# Antibody replacements against an EfeO-type cupredoxin-like domain

The target was an EfeO-type cupredoxin-like domain-containing protein from a mine drainage metagenome, possibly just one domain of it. The site consisted mostly of loops.

Target sequence: MKRTLTTFIATLALVALGAGARPAGAAGVTNEVAAAGATSIVASSDGKFTPSTIVMHVGKTTTLHLTSSGGVHGLVSNRLHIPLTRIQPGKTVNVAVTPTKAGTYVLPCAIFCGLNHANMKLTVIVKQ

Starting antibody Fv: VH: EVQLQQSGTVLARPGASVKMSCKASGYTFTSYYMHWVKQRPGQGLEWIGTISPKIDKASYNQKFKGKAKLTAVTSASTAYMEVSSLTNEDSAVYYCTRLENHDDSGTDYWGQGTSVTVSS VL: DVLMTQTPLSLPVSLGDQASISCRSSQSLLYSNRASVFEWYLQKPGQSPKLLIYKGSNRASGVPDRFSGSGSGTDFTLKISRVEAEDLGVYYCFQRLFTLTFGGGTKLEIK

Computed backbone of the complex, before any changes:
Amino acid sequence: MKRTLTTFIATLALVALGAGARPAGAAGVTNEVAAAGATSIVASSDGKFTPSTIVMHVGKTTTLHLTSSGGVHGLVSNRLHIPLTRIQPGKTVNVAVTPTKAGTYVLPCAIFCGLNHANMKLTVIVKQ
Amino acid sequence: EVQLQQSGTVLARPGASVKMSCKASGYTFTSYYMHWVKQRPGQGLEWIGTISPKIDKASYNQKFKGKAKLTAVTSASTAYMEVSSLTNEDSAVYYCTRLENHDDSGTDYWGQGTSVTVSS
Amino acid sequence: DVLMTQTPLSLPVSLGDQASISCRSSQSLLYSNRASVFEWYLQKPGQSPKLLIYKGSNRASGVPDRFSGSGSGTDFTLKISRVEAEDLGVYYCFQRLFTLTFGGGTKLEIK
């Protein structure tokens, strides 16, 4: 007994109607290239973030593209509203960050990473 | 599935060296650290050192610097440990392990152990 | 260096008993406000160690709910609500915030 399923592939052209406000709850879900505010950070086996220092601005969203070239690493910051984020080989994790206060934030690696763990940190400088 | 297969039992003389292996499969060998752990008969677990196969660099417990040497051969997906100047204190089971982070899996991977016996 | 002190060293039980194992670290393991720096392992006779509890209180995959971990900072406890024969072996606490350090072990054995 064979049932022929006719699959309608409806190609819905999603028309982006205007540059309307994105839903606040969709933060961190898009992997699109932003016109500004995207920064790639690589965590490496020698216990470093590259770059190890980044700059953000109060009220402006920066999307962090986090990858690992070796080992499992992590980031977390209550003050920058970064949830505990696991950075593992073979995956890119995107985290949207919108700082509310200027200052310098030092984020130690949040997950044991073997080599140089005690010194592994990301510095985030938030300017007005 | 991740597997760590260790080399077989070694009987050795005092003053000799032994080189043991840990062959990894089921994952990208260069993407994760490898750790080595010592366990003497009837005693606890002791961390020896950690190697990054990607950059072929190791970090050691101070107690084992000069006693143990960690290396890796990426083309064979194999980590090695050499223990030198053997004494009775080096008689132990030696484990390789890939310690996972704890957030997603709650899983680690251990080799079956290599038993080394140093007899006079 | 971080010293991990387990008590008791030996814990004789009857099957069905509740068991409690303590571990104290010489330094606080709350450095980065992460429970992930403290773990419990079980080593059954003739086997490799196996992860039992991670982040202080989370059960590893396949670990029965009769195992529970608690504590923070310097004082940690593993409890087994009803000991079964498969639970016998040596329990190790483990920290990985600074270097990697195991406790001395607690042998859970039949009276």
């Amino acid at each position: 007994m064979k049932r022929t399923l006719t699959t309608f592939i409806a190609t819905l052209a999603l028309v982006a109607l205007g540059a309307g406000a994105r839903p606040a709850g969709a933060a961190g879900v898009t992997n699109e290239v932003a016109a500004a505010g995207a920064t790639s950070i690589v965590a490496s086996s020698d216990g470093k973030f590259t770059p190890s220092t980044i700059v953000m601005h109060v009220g402006k969203t920066t999307t962090l593209h986090l990858t690992s070239s070796g080992g499992v690493h992590g980031l977390v910051s209550n003050r920058l509203h970064i949830p505990l984020t696991r950075i593992q080989p073979g995956k890119t994790v995107n985290v949207a960050v919108t700082p509310t206060k200027a200052g310098t934030y030092v984020l130690p690696c949040a997950i044991f990473c073997g080599l140089n763990h005690a010194n592994m940190k990301l510095t985030v400088i938030v300017k007005q | 599935e991740v597997q760590l297969q260790q080399s077989g039992t070694v009987l050795a003389r005092p003053g000799a060296s032994v080189k043991m292996s840990c062959k990894a499969s089921g994952y990208t060998f260069t993407s994760y650290y490898m750790h080595w752990v010592k366990q003497r008969p009837g005693q606890g677990l002791e961390w020896i050192g950690t190697i990054s196969p990607k950059i072929d660099k190791a970090s050691y417990n101070q107690k084992f610097k000069g006693k143990a040497k960690l290396t890796a051969v990426t083309s064979a997906s194999t980590a090695y440990m050499e223990v030198s100047s053997l004494t009775n204190e080096d008689s132990a089971v030696y484990y390789c392990t890939r310690l996972e982070n704890h957030d997603d899996s709650g899983t680690d991977y251990w080799g079956q152990g290599t038993s080394v016996t140093v007899s006079s | 260096d971080v010293l991990m002190t387990q008590t008791p060293l030996s814990l004789p039980v009857s099957l069905g008993d509740q068991a409690s194992i303590s571990c104290r670290s010489s330094q606080s393991l709350l450095y980065s406000n992460r429970a992930s720096v403290f773990e419990w392992y079980l080593q059954k006779p003739g086997q490799s160690p196996k992860l039992l509890i991670y982040k202080g209180s989370n059960r590893a995959s396949g670990v029965p709910d009769r195992f529970s971990g608690s504590g923070s900072g310097t004082d940690f406890t593993l409890k087994i609500s009803r000991v079964e024969a498969e639970d016998l072996g040596v329990y190790y606490c483990f920290q990985r915030l600074f270097t990697l350090t195991f406790g001395g072990g607690t042998k859970l054995e039949i009276k």

Antibody residues are marked HC (heavy chain) or LC (light chain) and numbered sequentially along each chain; unmarked residues are the target's. All structures and binding outcomes here were computational predictions, not measured results. Each candidate was built on, and compared with, the best design so far, the incumbent. Replacements came in pairs, so neither member could be judged alone.

## HC H102A + LC R96Y

HC His102 in CDR-H3 had no stable contact, and LC Arg96 in CDR-L3 only grazed Phe112. The calculation favored this candidate, which became the incumbent.

LC Tyr96 lay against Ile111 and made a main-chain hydrogen bond with Phe112, while HC Ala102 brushed Arg86. CDR-L1 gained contacts with Asn78 and Leu84. An aromatic ring probably suited this hydrophobic patch better than a positive charge.

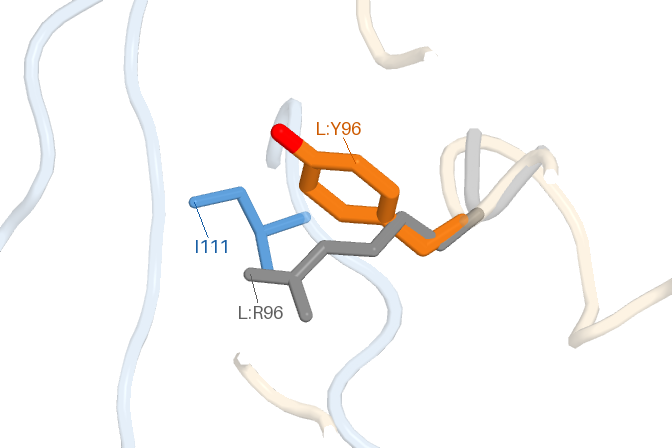
LC R96Y beside Ile111, with the old binder laid onto the new pose (old side chain gray, new one orange, target blue). Each close-up shows one of several predicted models, with close polar atoms joined by dashes; a bond that most other predictions lack is treated as absent in the text.

## HC K54N + LC L100V

HC Lys54 hydrogen-bonded to the Ser69 backbone, and LC Leu100 rested against Phe112. The pair was disfavored.

HC Asn54 bonded to Ser45 instead, perhaps lacking lysine's reach, while LC Val100 still met Phe112. Elsewhere, LC Tyr31 lost its bond to Asn78, and LC Lys55 came near the like-charged Arg86.

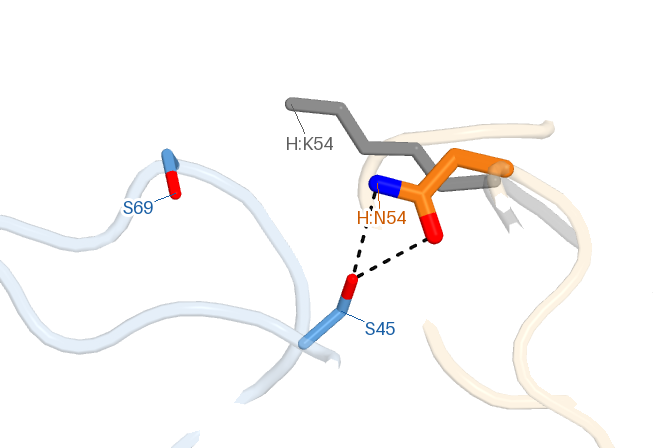
HC K54N with Ser45 and Ser69.

## HC Y32H + LC L97T

HC Tyr32 covered Val72 and Pro89; LC Leu97 touched Ala110 and had a backbone hydrogen bond with His117. The calculation disfavored the candidate.

HC His32 kept only Pro89, and LC Thr97 traded the leucine's contacts for a main-chain bond with Phe112. CDR-L1 also lost contacts with Asn78 and Leu84. Reduced nonpolar coverage was a plausible cause.

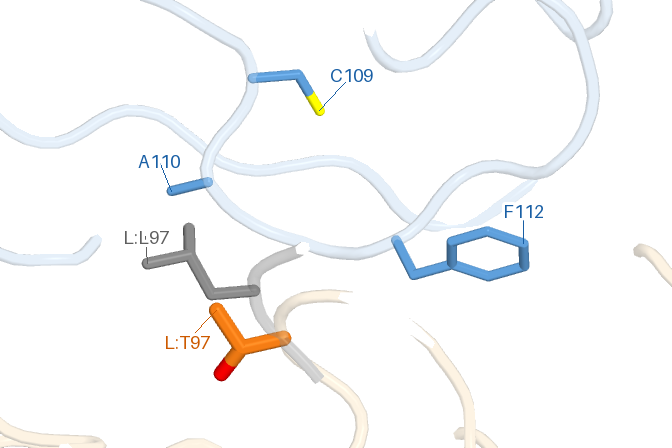
LC L97T with Cys109, Ala110 and Phe112.

## LC V37W + LC T99S

LC Val37 sat against Leu84, while LC Thr99 skimmed Phe112. These replacements were strongly disfavored.

No reliable binding arrangement emerged, so new contacts could not be assigned. Tryptophan may have been too bulky for the space beside Leu84.

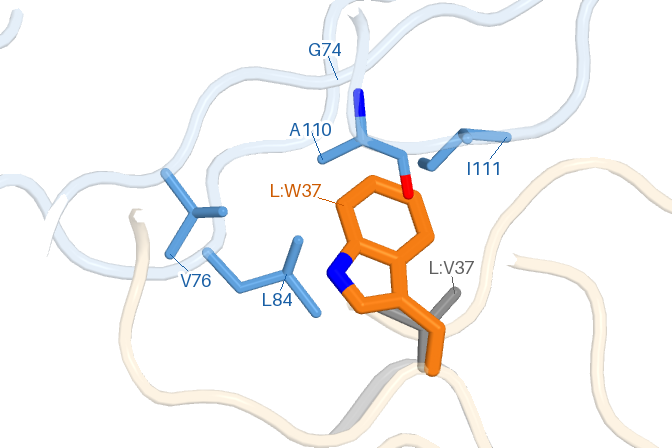
LC V37W laid onto the earlier design's pose, with Val76, Leu84, Ala110 and Ile111.

## HC Y33D + LC Y96S

HC Tyr33 hydrogen-bonded to the backbones of Ser45 and Cys113 and also lay against Gly71 and His73. LC Tyr96 engaged Ile111 and Phe112. The calculation favored the incumbent over this pair.

HC Asp33 only grazed Gly71 and Cys113, and LC Ser96 kept the Phe112 bond but lost Ile111. A new salt bridge from LC Glu39 to Arg86 evidently did not compensate. A carboxylate, unable to donate hydrogen bonds, may have been a poor partner for the target backbone.

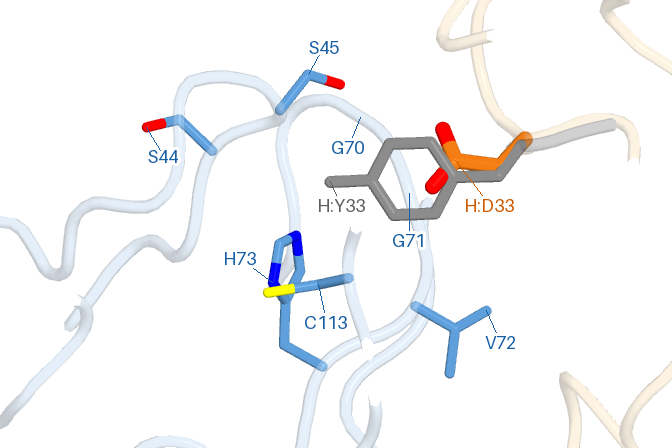
HC Y33D with Ser45, Gly71, His73 and Cys113.

## HC S31D + HC D104E

HC Ser31 made a main-chain bond with Gly71 and touched Pro89; HC Asp104 formed a salt bridge with Arg86. This candidate was favored and took over as incumbent.

HC Asp31 kept both contacts, whereas HC Glu104 had no lasting partner, and HC Arg98 approached the like-charged Arg86. The contacts did not explain the gain.

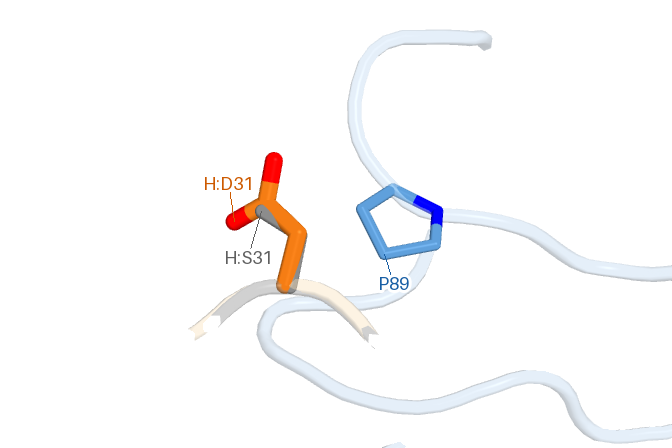
HC S31D beside Pro89.

## HC D31V + LC Y31L

HC Asp31 engaged Gly71 and Pro89, while LC Tyr31 lightly touched Asn78. The calculation disfavored the change.

HC Val31 preserved the same contacts, and LC Leu31 settled against Val76. Both positions may have preferred some polarity, but the contacts showed no clear cause.

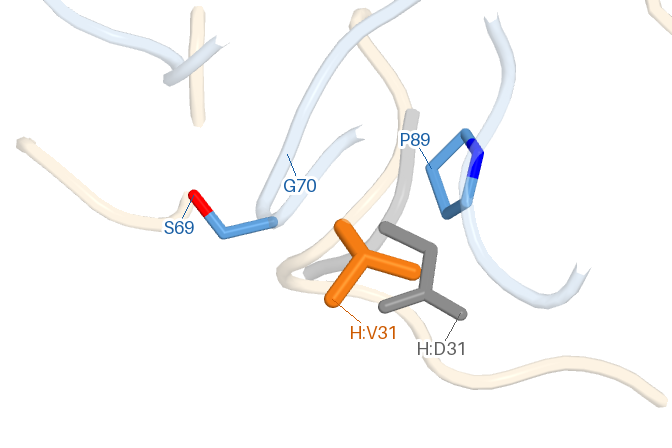
HC D31V with Ser69, Gly70 and Pro89.

## HC S52D + LC L30E

HC Ser52 had marginal contact with Ser45, and LC Leu30 leaned on Val76. The candidate was heavily disfavored.

The complex could not be modelled with confidence. Putting a charge against nonpolar Val76 was a likely cost, and the aspartate may have added another.

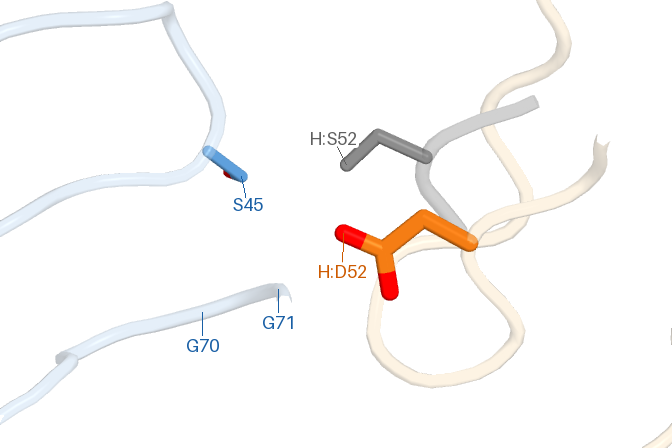
HC S52D with Ser45, Gly70 and Gly71.

## LC L97I + LC L100R

LC Leu97 engaged Ala110 and His117, and LC Leu100 adjoined Phe112. The calculation came out against this pair.

LC Ile97 only skimmed Phe112 and His117. LC Arg100 stayed against Phe112 and bonded to its backbone. CDR-H2 gained hydrogen bonds, but HC Tyr32 lost one to Gln88, HC Tyr33 lost one to Cys113, and HC Trp47 left Phe112. Like threonine, β-branched isoleucine seemed to fit beside Ala110 less well than leucine.

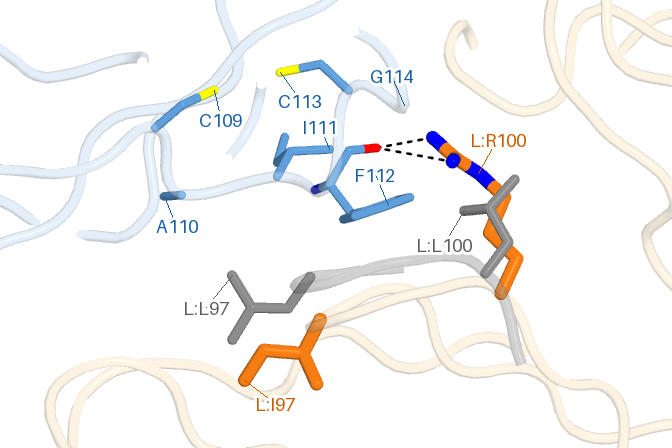
LC L97I + LC L100R with the target segment from Cys109 to Gly114.

## HC Y33N + LC A35D

HC Tyr33 spanned Ser45, Gly71, His73 and Cys113, and LC Ala35 touched Leu84. The calculation strongly favored this candidate, making it the incumbent.

HC Asn33 retained just the hydrogen bond to the Cys113 backbone, and LC Asp35 still met Leu84. HC Ala102 gained a backbone bond with Gln88, and HC Arg98 no longer sat close to Arg86. A compact, neutral amide may have preserved the useful bond while letting CDR-H3 settle, though the added negative charge could also have helped.

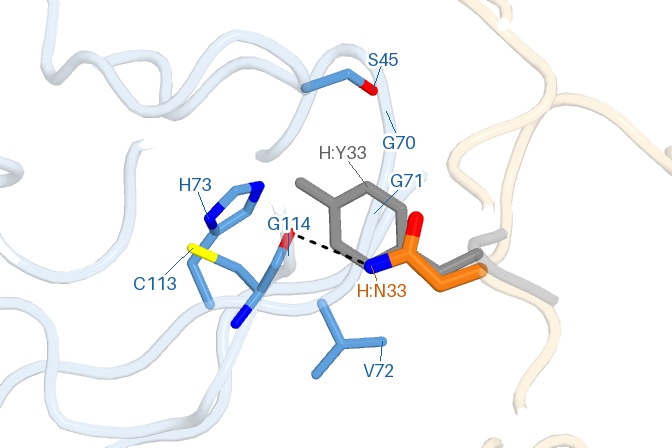
HC Y33N with Ser45, Gly71, His73 and Cys113.

## HC Y32S + HC D103N

HC Tyr32 lay across Val72 and Pro89; HC Asp103 grazed Arg86 and Lys91. The pair was disfavored.

HC Ser32 merely brushed Gly71. HC Asn103 rested against Arg86, but CDR-H3 lost a backbone bond there and another at Gln88. Removing the ring probably uncovered nonpolar surface, and removing a negative charge near two basic residues may have compounded the loss.

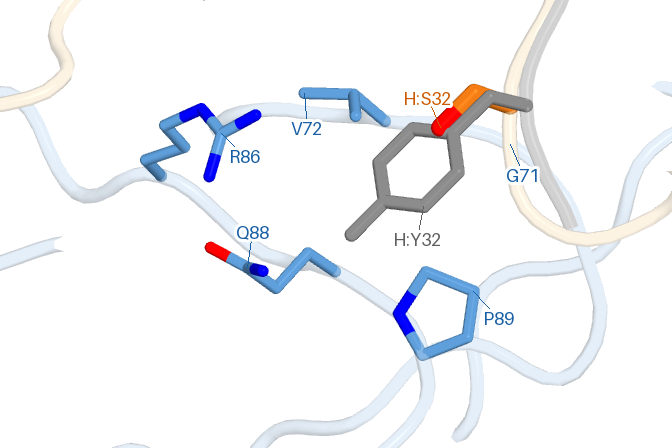
HC Y32S with Gly71, Val72, Arg86, Gln88 and Pro89.

## HC E100D + LC F98S

HC Glu100 lay against Val72 and had a backbone bond with Arg86, while LC Phe98 only skirted Phe112 and His117. The calculation disfavored these replacements by a wide margin.

The shorter HC Asp100 hardly reached Val72, and both its Arg86 bond and the HC Ala102 bond to Gln88 disappeared. LC Ser98 kept the same faint contacts, although the missing ring might have supported CDR-L3.

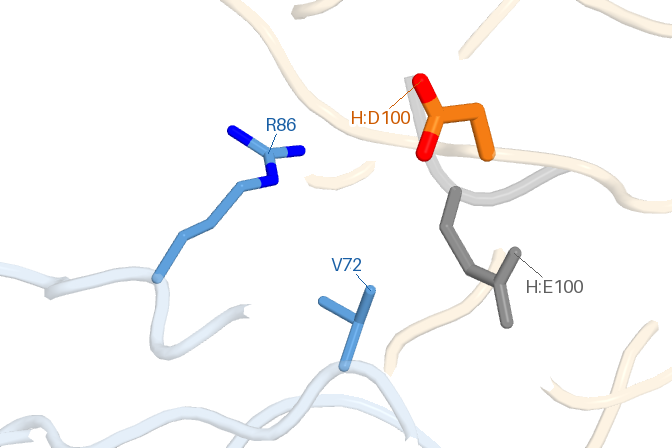
HC E100D with Val72 and Arg86.

## HC N33L + LC F98T

HC Asn33 bonded to the Cys113 backbone, and LC Phe98 lightly touched Phe112 and His117. This candidate was strongly disfavored.

No dependable pose was obtained. Leucine's side chain could not supply the hydrogen bond, and a second large setback with a small polar residue at LC 98 suggested that the ring mattered too.

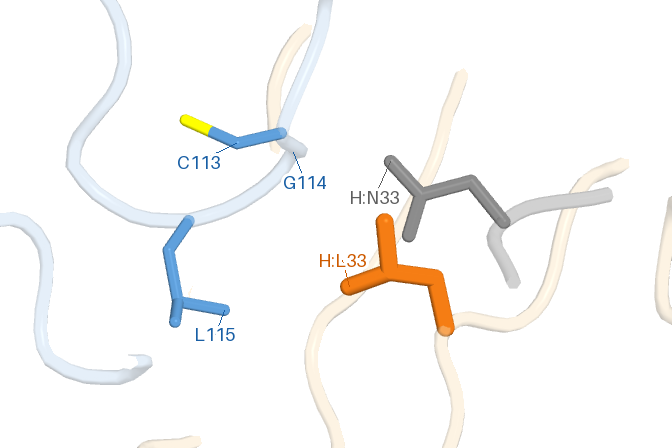
HC N33L with Cys113, Gly114 and Leu115.

## HC N33I + HC A58V

HC Asn33 held the Cys113 backbone, while HC Ala58 grazed Leu115. The calculation disfavored the pair.

HC Ile33 touched Cys113 without bonding to it, and HC Val58 still only grazed Leu115. HC His35 gained contact with Phe112, but the Gln88 bond and the LC Tyr31 contact with Val76 were lost. Nonpolar contact seemed a poor substitute for the amide's hydrogen bond.

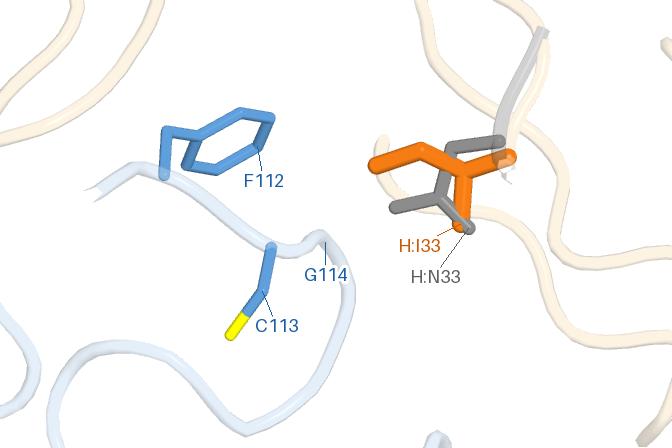
HC N33I with Phe112, Cys113 and Gly114.

## HC D31F + LC L100I

HC Asp31 met Gly71 and Pro89, and LC Leu100 flanked Phe112. Together these replacements were disfavored.

Both new residues kept the old contacts, but HC Ala102 lost its bond to Gln88. The larger hydrophobic group at HC 31 found no new partner, and the cause of the decline remained uncertain.

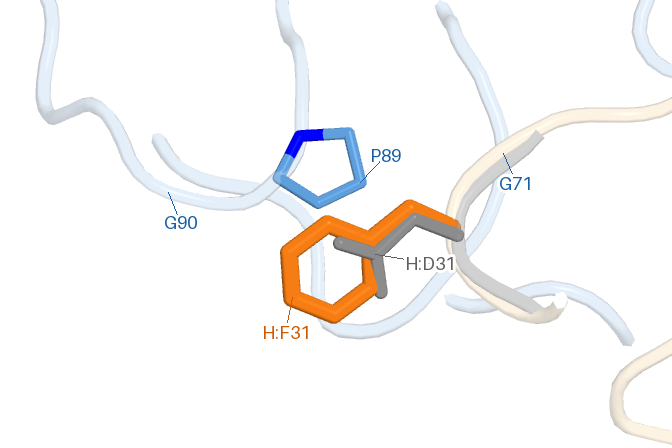
HC D31F with Gly71, Pro89 and Gly90.

## LC Y96F + LC F98I

LC Tyr96 engaged Ile111 and the Phe112 backbone; LC Phe98 was at the fringe of Phe112 and His117. The calculation favored keeping the incumbent.

The contacts were unchanged and offered no explanation. Either the tyrosine hydroxyl or the ring at LC 98 may have helped shape the loop.

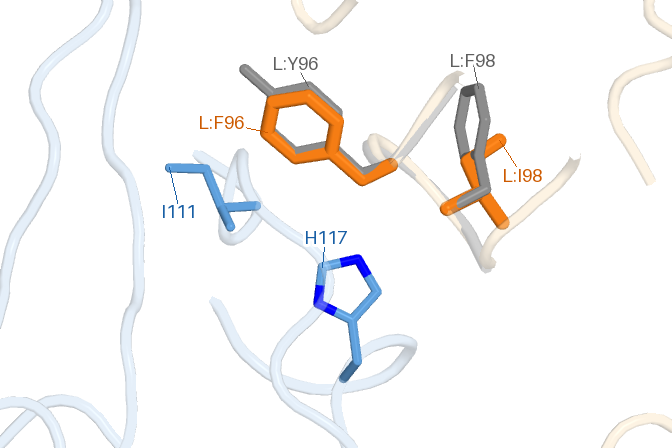
LC Y96F + LC F98I with Ile111 and His117.

## The resulting design

The best design came from the HC Y33N + LC A35D candidate and also carried HC H102A + LC R96Y and HC S31D + HC D104E. It was strongly favored over the start, and its interface was predicted with confidence.

Final sequence: VH: EVQLQQSGTVLARPGASVKMSCKASGYTFTDYNMHWVKQRPGQGLEWIGTISPKIDKASYNQKFKGKAKLTAVTSASTAYMEVSSLTNEDSAVYYCTRLENADESGTDYWGQGTSVTVSS VL: DVLMTQTPLSLPVSLGDQASISCRSSQSLLYSNRDSVFEWYLQKPGQSPKLLIYKGSNRASGVPDRFSGSGSGTDFTLKISRVEAEDLGVYYCFQYLFTLTFGGGTKLEIK

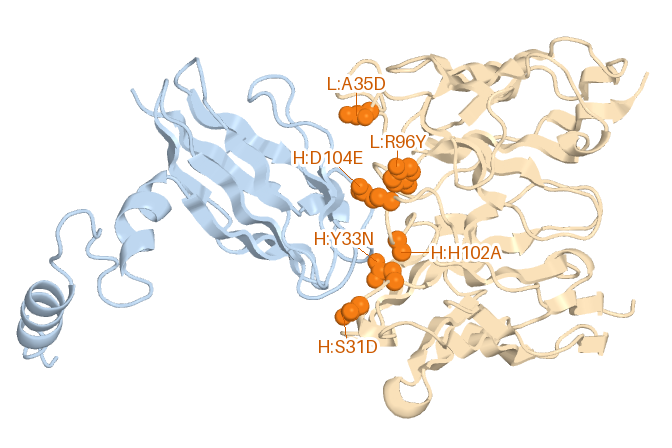
The whole final complex, target pale blue and binder pale orange, with side chains that differ from the start as orange spheres.

## What the predictions favor at this site

The predictions favor hydrophobic coverage from Ala110 to Phe112: LC Leu97 at Ala110, LC Tyr96 at Ile111, and LC Leu100, HC Trp47 and HC Thr50 around Phe112. They also favor keeping LC Phe98, despite its faint contacts, and a modestly sized LC Val37 at Leu84.

On the heavy chain, the favored pattern is a neutral amide at HC 33 for the Cys113 backbone, tyrosine at HC 32 over Val72 and Pro89, and aspartate at HC 31. HC Lys54 reaches Ser69, and HC Glu100 reaches Val72. CDR-H3 is anchored by backbone hydrogen bonds with Arg86 and Gln88; the HC Asp104 salt bridge was dispensable.

The calculations argue against hydrophobic residues at HC 31, aliphatic or acidic ones at HC 33, β-branching at LC 97 or LC 100, small polar residues at LC 98, bulk at LC 37, and acidic residues at HC 52 and LC 30. Each of these preferences is an inference from paired replacements.